Variants of a minibinder against a Comamonas SMI1/KNR4 family protein

The target was an SMI1/KNR4 family protein from Comamonas: MRNAIRSFQIPAPLQTLYDAAAAIGPQFGLSPEAVFGDCGLRLEIPPIPSYIDWCTPRNVMTFATTGCDSVHYSYLVDERLPDSVSPIVMTLPCVNELSWVIAENFQEFFDYGYYVGWRELEQLYYEDEKGEACFHEASQSLNNLGMQQLPLLHKALNMQAVLPTLQRFGNLQKKYQALLNIPPMPPEHA

The starting binder was: IEKAIVRRAIGETEDELASLPARKAAELAKAGEEDRERVIKMFAKKRKRHEDHKKSLEAELAQ

Co-folded model of the target and the binder:
């Protein structure tokens, strides 16, 4: 018996996001893939296996992009992890060509978007301490003008305000870096 | 990897490349003189990465 095909199952928190997109999309005349695009979550439905960019880890499933500079969000697939742990990876192909574990699970990742969505999370890696401060400052202004979907997401995902920090990202990187199957940089990029 | 996904990614990468001149101009318009070189280098890097990404996707599609 050669049963080599693994069934793919969408994680329950991700299915909740997809269900919210399908439910909310009609209010804006938008597809499920597009409805949260202004929040920085252009959805991949279903998730795309593994390789979108040379720097994307081979053992992730990509579920969203920001719609800018090919920045994308993926979840790590690894049987060594408990069911309660689903590390979220942000990949930044255009700036540092690296993949970063930024959240330990979907709920933590969802919570990061509470104030200003997910488009600006990459700023934490562009300017180090400056980017974190800028993201936190924007969050404190509660400026969600033009993101009418965000309050609906708060409800649908039971979001709580959690501010991302470089310290948290660094701790997660130390904890999960060895699990990421990151391919070598192609010769033409070296 | 399904070829339809790769073709969509190529199209999205082309759209990103097309957006870069306007985005660069917008950043330069609000940048101080001390930041102009950084902005110019940043957008040159973005363009190169998108071009390399497109080339990689095109190679995958040809297989």
């Amino acid at each position: 018996m050669r049963n080599a095909i693994r069934s793919f199952q969408i994680p329950a928190p991700l299915q909740t996001l997809y269900d919210a997109a399908a439910a909310i999309g009609p209010q804006f005349g938008l597809s499920p893939e597009a409805v949260f695009g202004d929040c920085g979550l252009r959805l991949e439905i279903p998730p795309i296996p593994s390789y979108i960019d040379w720097c994307t880890p081979r053992n992730v499933m990509t579920f969203a992009t920001t719609g800018c500079d090919s920045v994308h969000y993926s979840y790590l697939v690894d049987e060594r992890l408990p069911d309660s742990v689903s590390p979220i990876v942000m990949t930044l192909p255009c700036v540092n060509e690296l993949s970063w574990v930024i959240a330990e699970n979907f709920q933590e990742f969802f919570d990061y978007g509470y104030y200003v969505g997910w488009r600006e999370l990459e700023q934490l890696y562009y300017e180090d301490e400056k980017g974190e401060a800028c993201f936190h400052e924007a969050s404190q202004s509660l400026n969600n003008l033009g993101m009418q979907q965000l309050p609906l997401l708060h409800k649908a995902l039971n979001m709580q305000a959690v501010l991302p920090t470089l310290q948290r990202f660094g701790n997660l990187q130390k904890k999960y870096q060895a699990l990421l199957n990151i391919p070598p940089m192609p010769p033409e990029h070296a | 990897i399904e070829k339809a996904i790769v073709r969509r990614a190529i199209g999205e990468t082309e759209d990103e490349l097309a957006s870069l001149p306007a985005r660069k101009a917008a950043e330069l318009a609000k940048a101080g003189e001390e930041d102009r070189e950084r902005v110019i280098k940043m957008f040159a890097k973005k363009r190169k990465r998108h071009e390399d990404h497109k080339k990689s996707l095109e190679a995958e599609l040809a297989q």

All structures and binding outcomes here were computed, and none was measured.

The first variant changed binder arginine 23 to glycine and lysine 45 to isoleucine, and was in sum a predicted setback. Neither it nor the starting design could be placed reliably on the target, so contacts could not explain the loss.

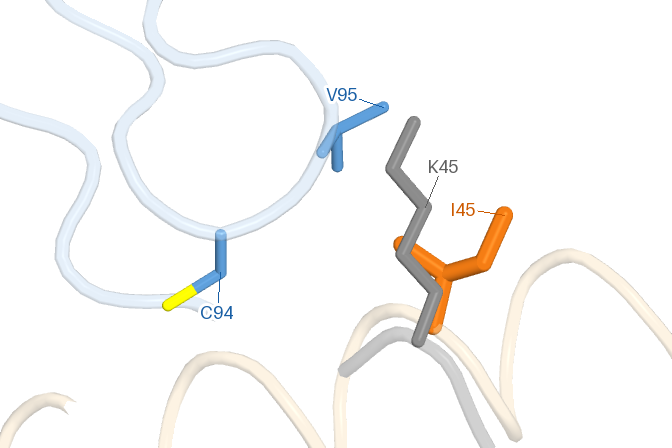
Lysine 45 to isoleucine near target Cys94 and Val95, with the old side chain gray, the new one orange and target residues blue. The close-ups each come from a single predicted structure, whose polar contacts are dashed; the text counts only contacts that most of the models share.

Changing arginine 49 to tryptophan and histidine 50 to isoleucine, neighbours on the binder's second helix, weakened predicted affinity. The binding mode stayed uncertain, and the two effects could not be separated.

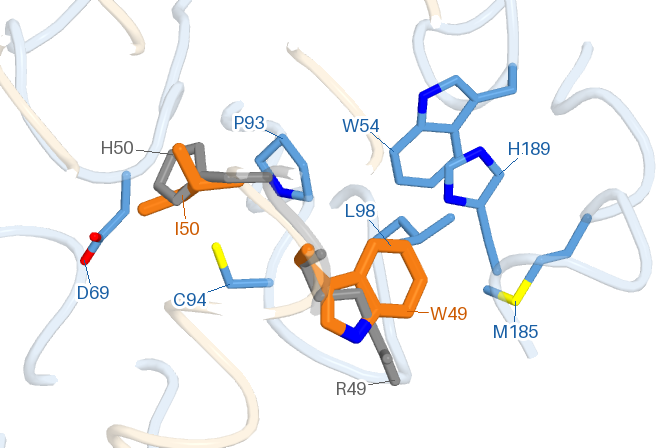
Arginine 49 to tryptophan and histidine 50 to isoleucine, with target Trp54, Asp69, Pro93, Cys94 and His189.

Where lysine 46 and histidine 53, both on the second helix, were mutated to tyrosine, modelled affinity slipped. The pair added aromatic bulk and removed a positive charge, but there was no dependable complex to show whether either mattered.

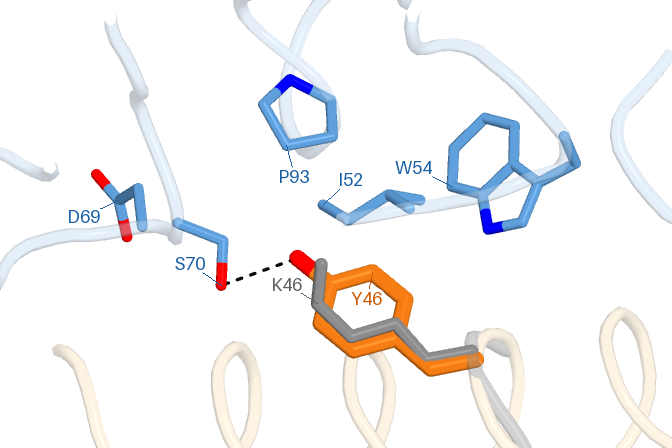
Lysine 46 to tyrosine, with the old binder superposed on the new pose, near target Ile52, Trp54, Asp69, Ser70 and Pro93.

The variant with alanine 44 to glutamate and histidine 50 to tyrosine, again on the second helix, was predicted to bind less tightly than the starting design. It too lacked a well-defined position on the target.

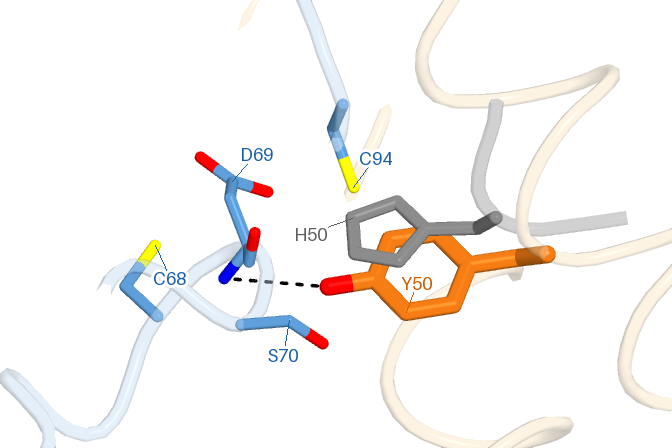
Histidine 50 to tyrosine, with target Cys68, Asp69, Ser70 and Cys94.

For histidine 50 to tyrosine alone, the prediction was reduced binding. Tyrosine was therefore unfavorable in this background even without Glu44 in the binder, although the structural cause remained unclear.

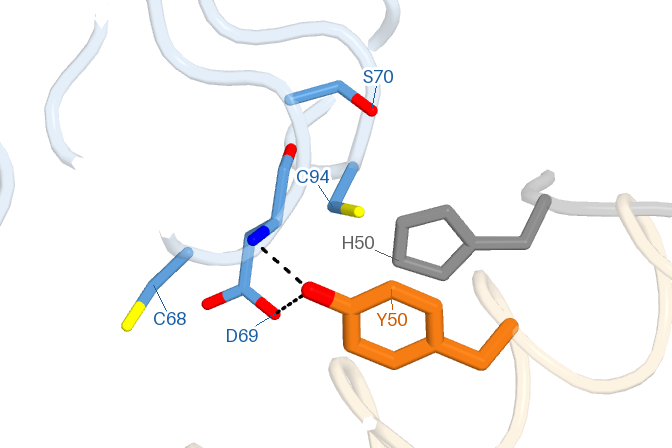
The single histidine 50 to tyrosine mutation beside target Cys68, Asp69, Ser70 and Cys94.

With arginine 23 to methionine on the first helix and aspartate 52 to valine on the second, binding was expected to go down. Exchanging two charges for hydrophobic side chains gave no trustworthy complex, and the starting sequence remained the best design so far.

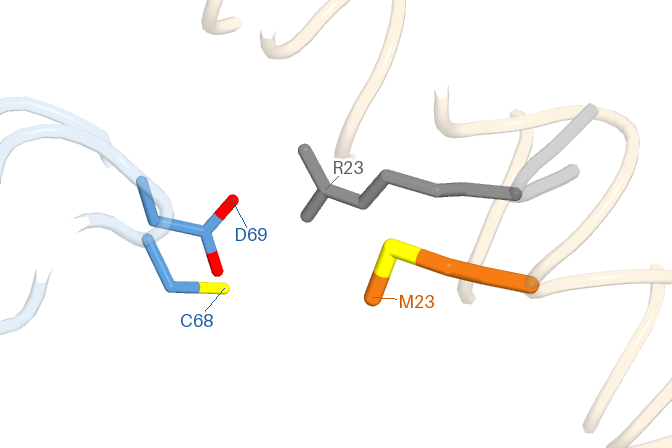
Arginine 23 to methionine, with target Cys68 and Asp69.

Glutamate 16 to asparagine together with arginine 49 to tyrosine amounted to a large predicted improvement. The binder now took up a defined position. On its first helix, Asn16 hydrogen-bonded to the backbone of target Asp69. On its second, Tyr49 hydrogen-bonded to target Asp53 and lay against Pro93, Cys94 and His189.

Tyrosine plausibly suited this site by offering both a ring for packing and a hydroxyl for the carboxylate, while a neutral amide could approach Asp69 without the repulsion a glutamate would meet. Neither mutation could be credited alone, and both were carried forward.

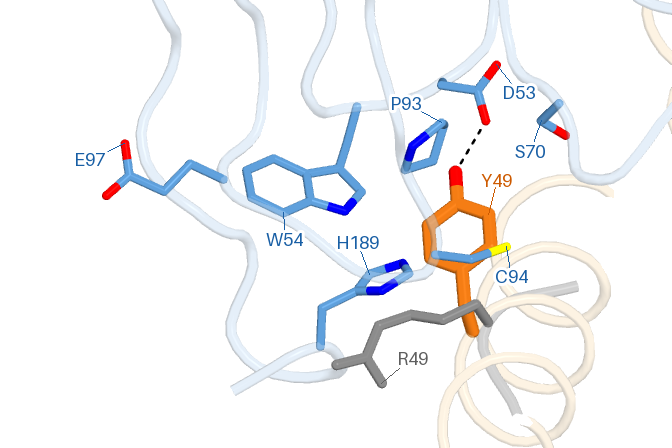
Arginine 49 to tyrosine among target Asp53, Trp54, Pro93, Cys94, Glu97 and His189.

Mutating arginine 8 to phenylalanine and arginine 23 to lysine, both on the first helix, greatly weakened predicted affinity relative to the new best design. Arg8 had formed a salt bridge with target Glu44, whereas Phe8 found no lasting partner. Arg23 had paired with target Asp69, whereas Lys23 only grazed Cys68 and Asp69. Binder Ser56 also lost its hydrogen bond to target Glu188. The two missing salt bridges were the likely cause, and lysine's failure to hold one suggested that arginine's reach and shape mattered along with its charge.

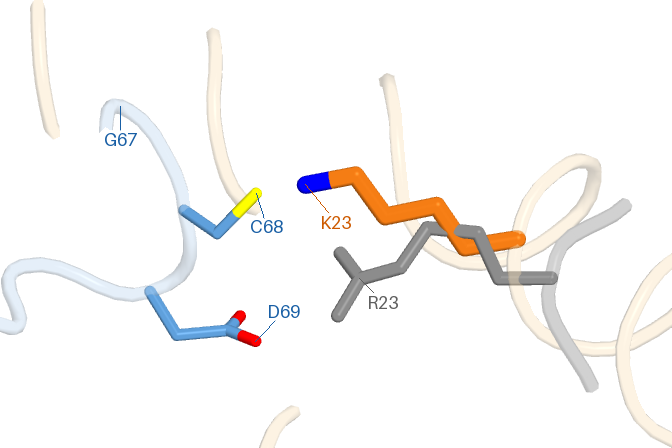
Arginine 23 to lysine, with target Gly67, Cys68 and Asp69.

Where tyrosine 49 to serine and glutamate 60 to tyrosine were introduced on the second helix, computed affinity fell sharply. Ser49 hydrogen-bonded to the backbone of target Pro93 and still touched Cys94, but gave up the bond to Asp53 and the packing against Pro93 and His189. Position 60 made no persistent contact with either side chain, so the missing ring at 49 was the likelier explanation.

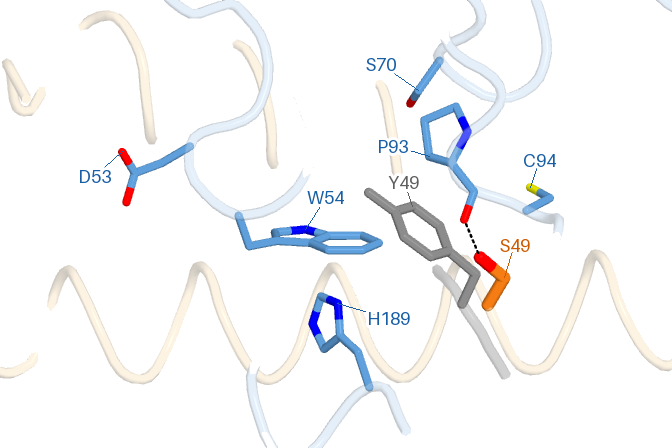
Tyrosine 49 to serine, with target Asp53, Pro93, Cys94 and His189.

The aspartate 52 to asparagine variant was predicted to bind more tightly than the best design so far. On the second helix, Asp52 had rested against target His189, and Asn52 kept that contact while adding a hydrogen bond to the backbone of Glu188. The amide is about the same size as the carboxylate but can donate hydrogen bonds, and removing a negative charge near Glu188 may also have helped. Asn52 was retained.

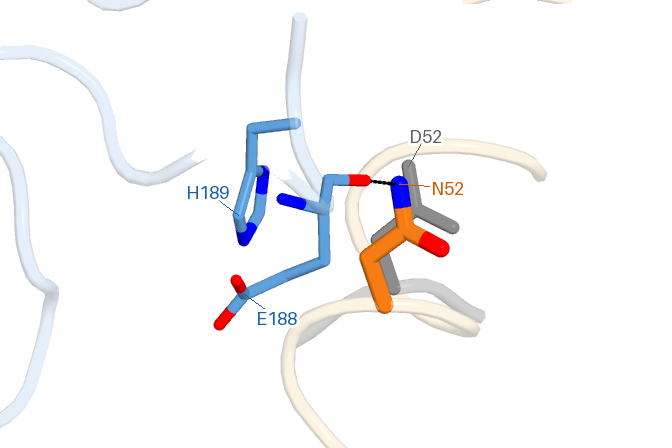
Aspartate 52 to asparagine, with target Glu188 and His189.

For isoleucine 1 to methionine with tyrosine 49 to arginine, the prediction was much reduced binding. At the binder's N terminus, Ile1 had leaned on target Ile52, while Met1 lay against target Arg2 instead. Arg49 formed salt bridges with target Asp53 and Glu97, bonded to the Pro93 backbone and kept much of the packing, but lost tyrosine's contact with His189. The bond from binder Ser56 to target Glu188 also disappeared. The new charge pairs apparently could not make up for these losses, though either mutation might have been responsible.

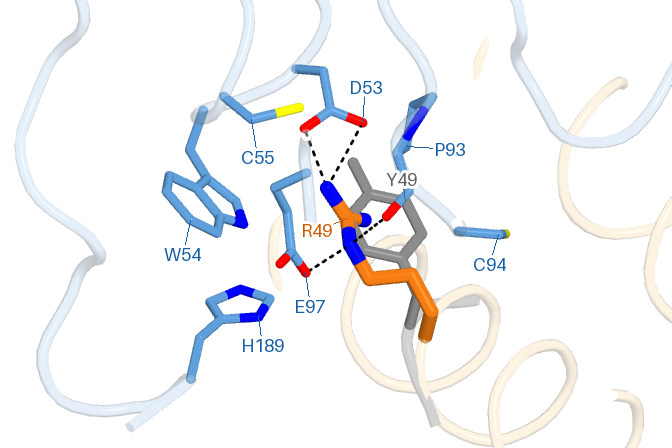
Tyrosine 49 to arginine, with target Asp53, Pro93, Cys94, Glu97 and His189.

With lysine 46 to glutamate, binding was expected to go down steeply. From the second helix, Lys46 had made a salt bridge with target Asp69, touched Cys94 and hydrogen-bonded to Tyr126. Glu46 merely lay against Asp69 and Cys94, and the binder shifted. Its Asn16 and Arg23 lost their bonds to Asp69, and its Arg38 lost a salt bridge with target Glu127. New packing of binder Asn52 and Lys55 against target Glu188 did not compensate. Most likely, a carboxylate facing Asp69 repelled it and unsettled the surrounding network.

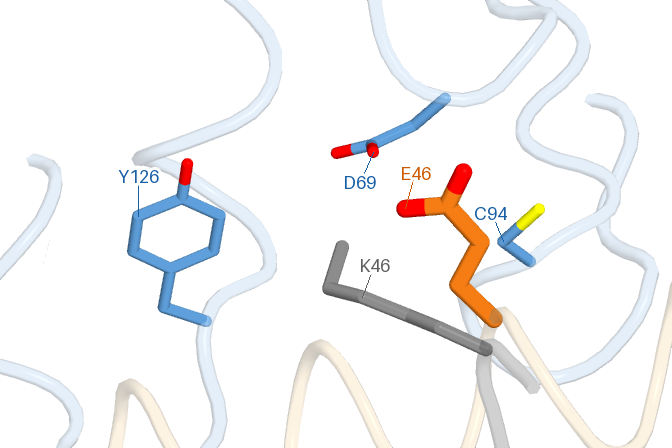
Lysine 46 to glutamate, with target Asp69, Cys94 and Tyr126.

Arginine 8 to lysine with tyrosine 49 to histidine added up to a large predicted setback. Lys8 scarcely reached target Glu44, where arginine had made a salt bridge. His49 hydrogen-bonded to target Asp53, Glu97 and the Pro93 backbone, and its smaller ring still met Pro93 and Cys94, but it no longer packed against Glu97 or His189. The two effects were not isolated, although serine, arginine and histidine at 49 had now all lost the His189 contact.

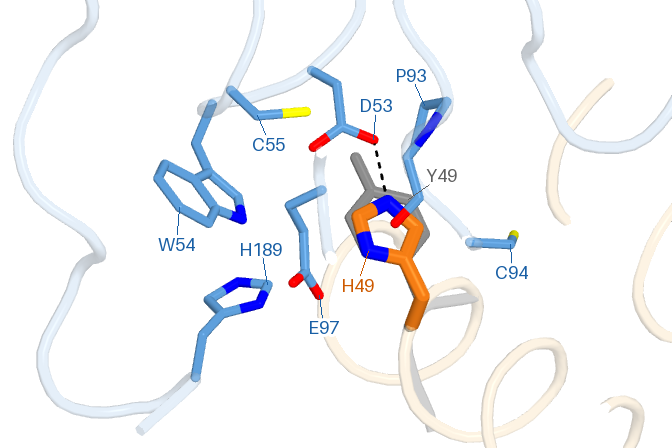
Tyrosine 49 to histidine, with target Asp53, Pro93, Cys94, Glu97 and His189.

Methionine 42 to arginine, on the second helix, left predicted affinity about as it was. Both side chains rested on target Tyr126, Arg42 added a salt bridge with Glu127, and binder Asn52 gained packing against target Glu188. However, binder Arg38 now sat near target Lys130, and repulsion between them may have offset the gains. The mutation was not kept.

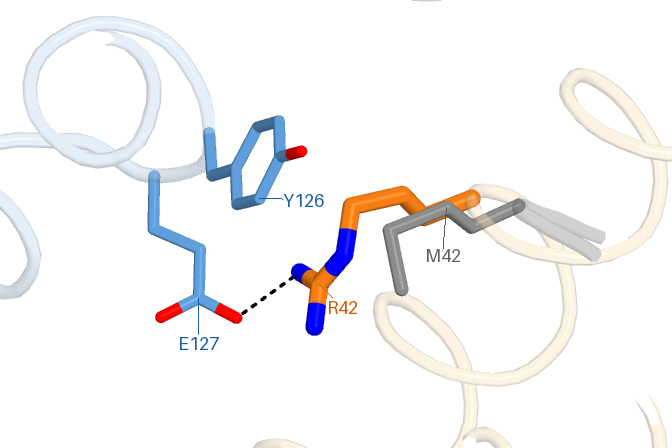
Methionine 42 to arginine, with target Tyr126 and Glu127.

Where arginine 38 to lysine and serine 56 to tyrosine were made, toward opposite ends of the second helix, modelled affinity climbed. Lys38 hydrogen-bonded to the backbone of target Tyr126 in place of arginine's salt bridge with Glu127. Tyr56 exchanged serine's hydrogen bond to target Glu188 for packing against Trp54, Pro186, Glu188 and His189. Binder His53 also settled against target Ile52, and binder Asn52 and Lys55 against Glu188. Covering the tryptophan and proline with a ring was a plausible source of the gain, but neither mutation was tested alone. Both were kept.

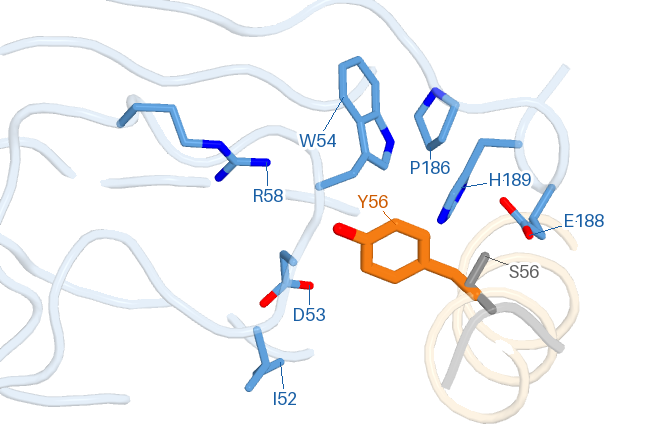
Serine 56 to tyrosine, with target Ile52, Trp54, Pro186, Glu188 and His189.

That variant was the best overall, with a confidently modelled interface and far better predicted binding than the start. It carried Asn16, Lys38, Tyr49, Asn52 and Tyr56: IEKAIVRRAIGETEDNLASLPARKAAELAKAGEEDREKVIKMFAKKRKYHENHKKYLEAELAQ

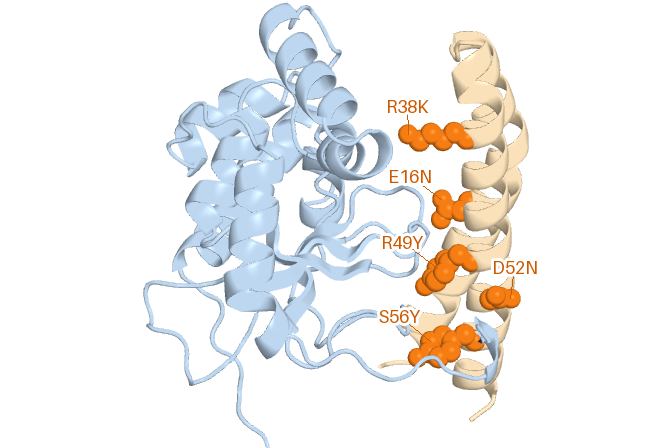
The final complex, with the target pale blue, the binder pale orange and side chains that differ from the start as orange spheres.

Against this target, the predictions favored a binder that met the acidic loop residues with well-placed partners: Arg8 for target Glu44, and Arg23 and Lys46 for target Asp69, supported by hydrogen bonds from Asn16 and His50. They favored tyrosine at 49, bonding to target Asp53 while spanning Pro93, Cys94 and His189, and a neutral amide at 52 beside target Glu188. The best design also had an aromatic ring at 56 over target Trp54 and Pro186, Lys38 at the Tyr126 backbone, and aliphatic residues at 1, 5 and 9 against target Ile48, Tyr51 and Ile52.

The predictions argued most clearly against an acid at 46. On the less direct evidence of paired mutations, they also disfavored replacing Arg8 or Arg23, even with lysine, and giving up the packing of Tyr49 for extra polar bonds.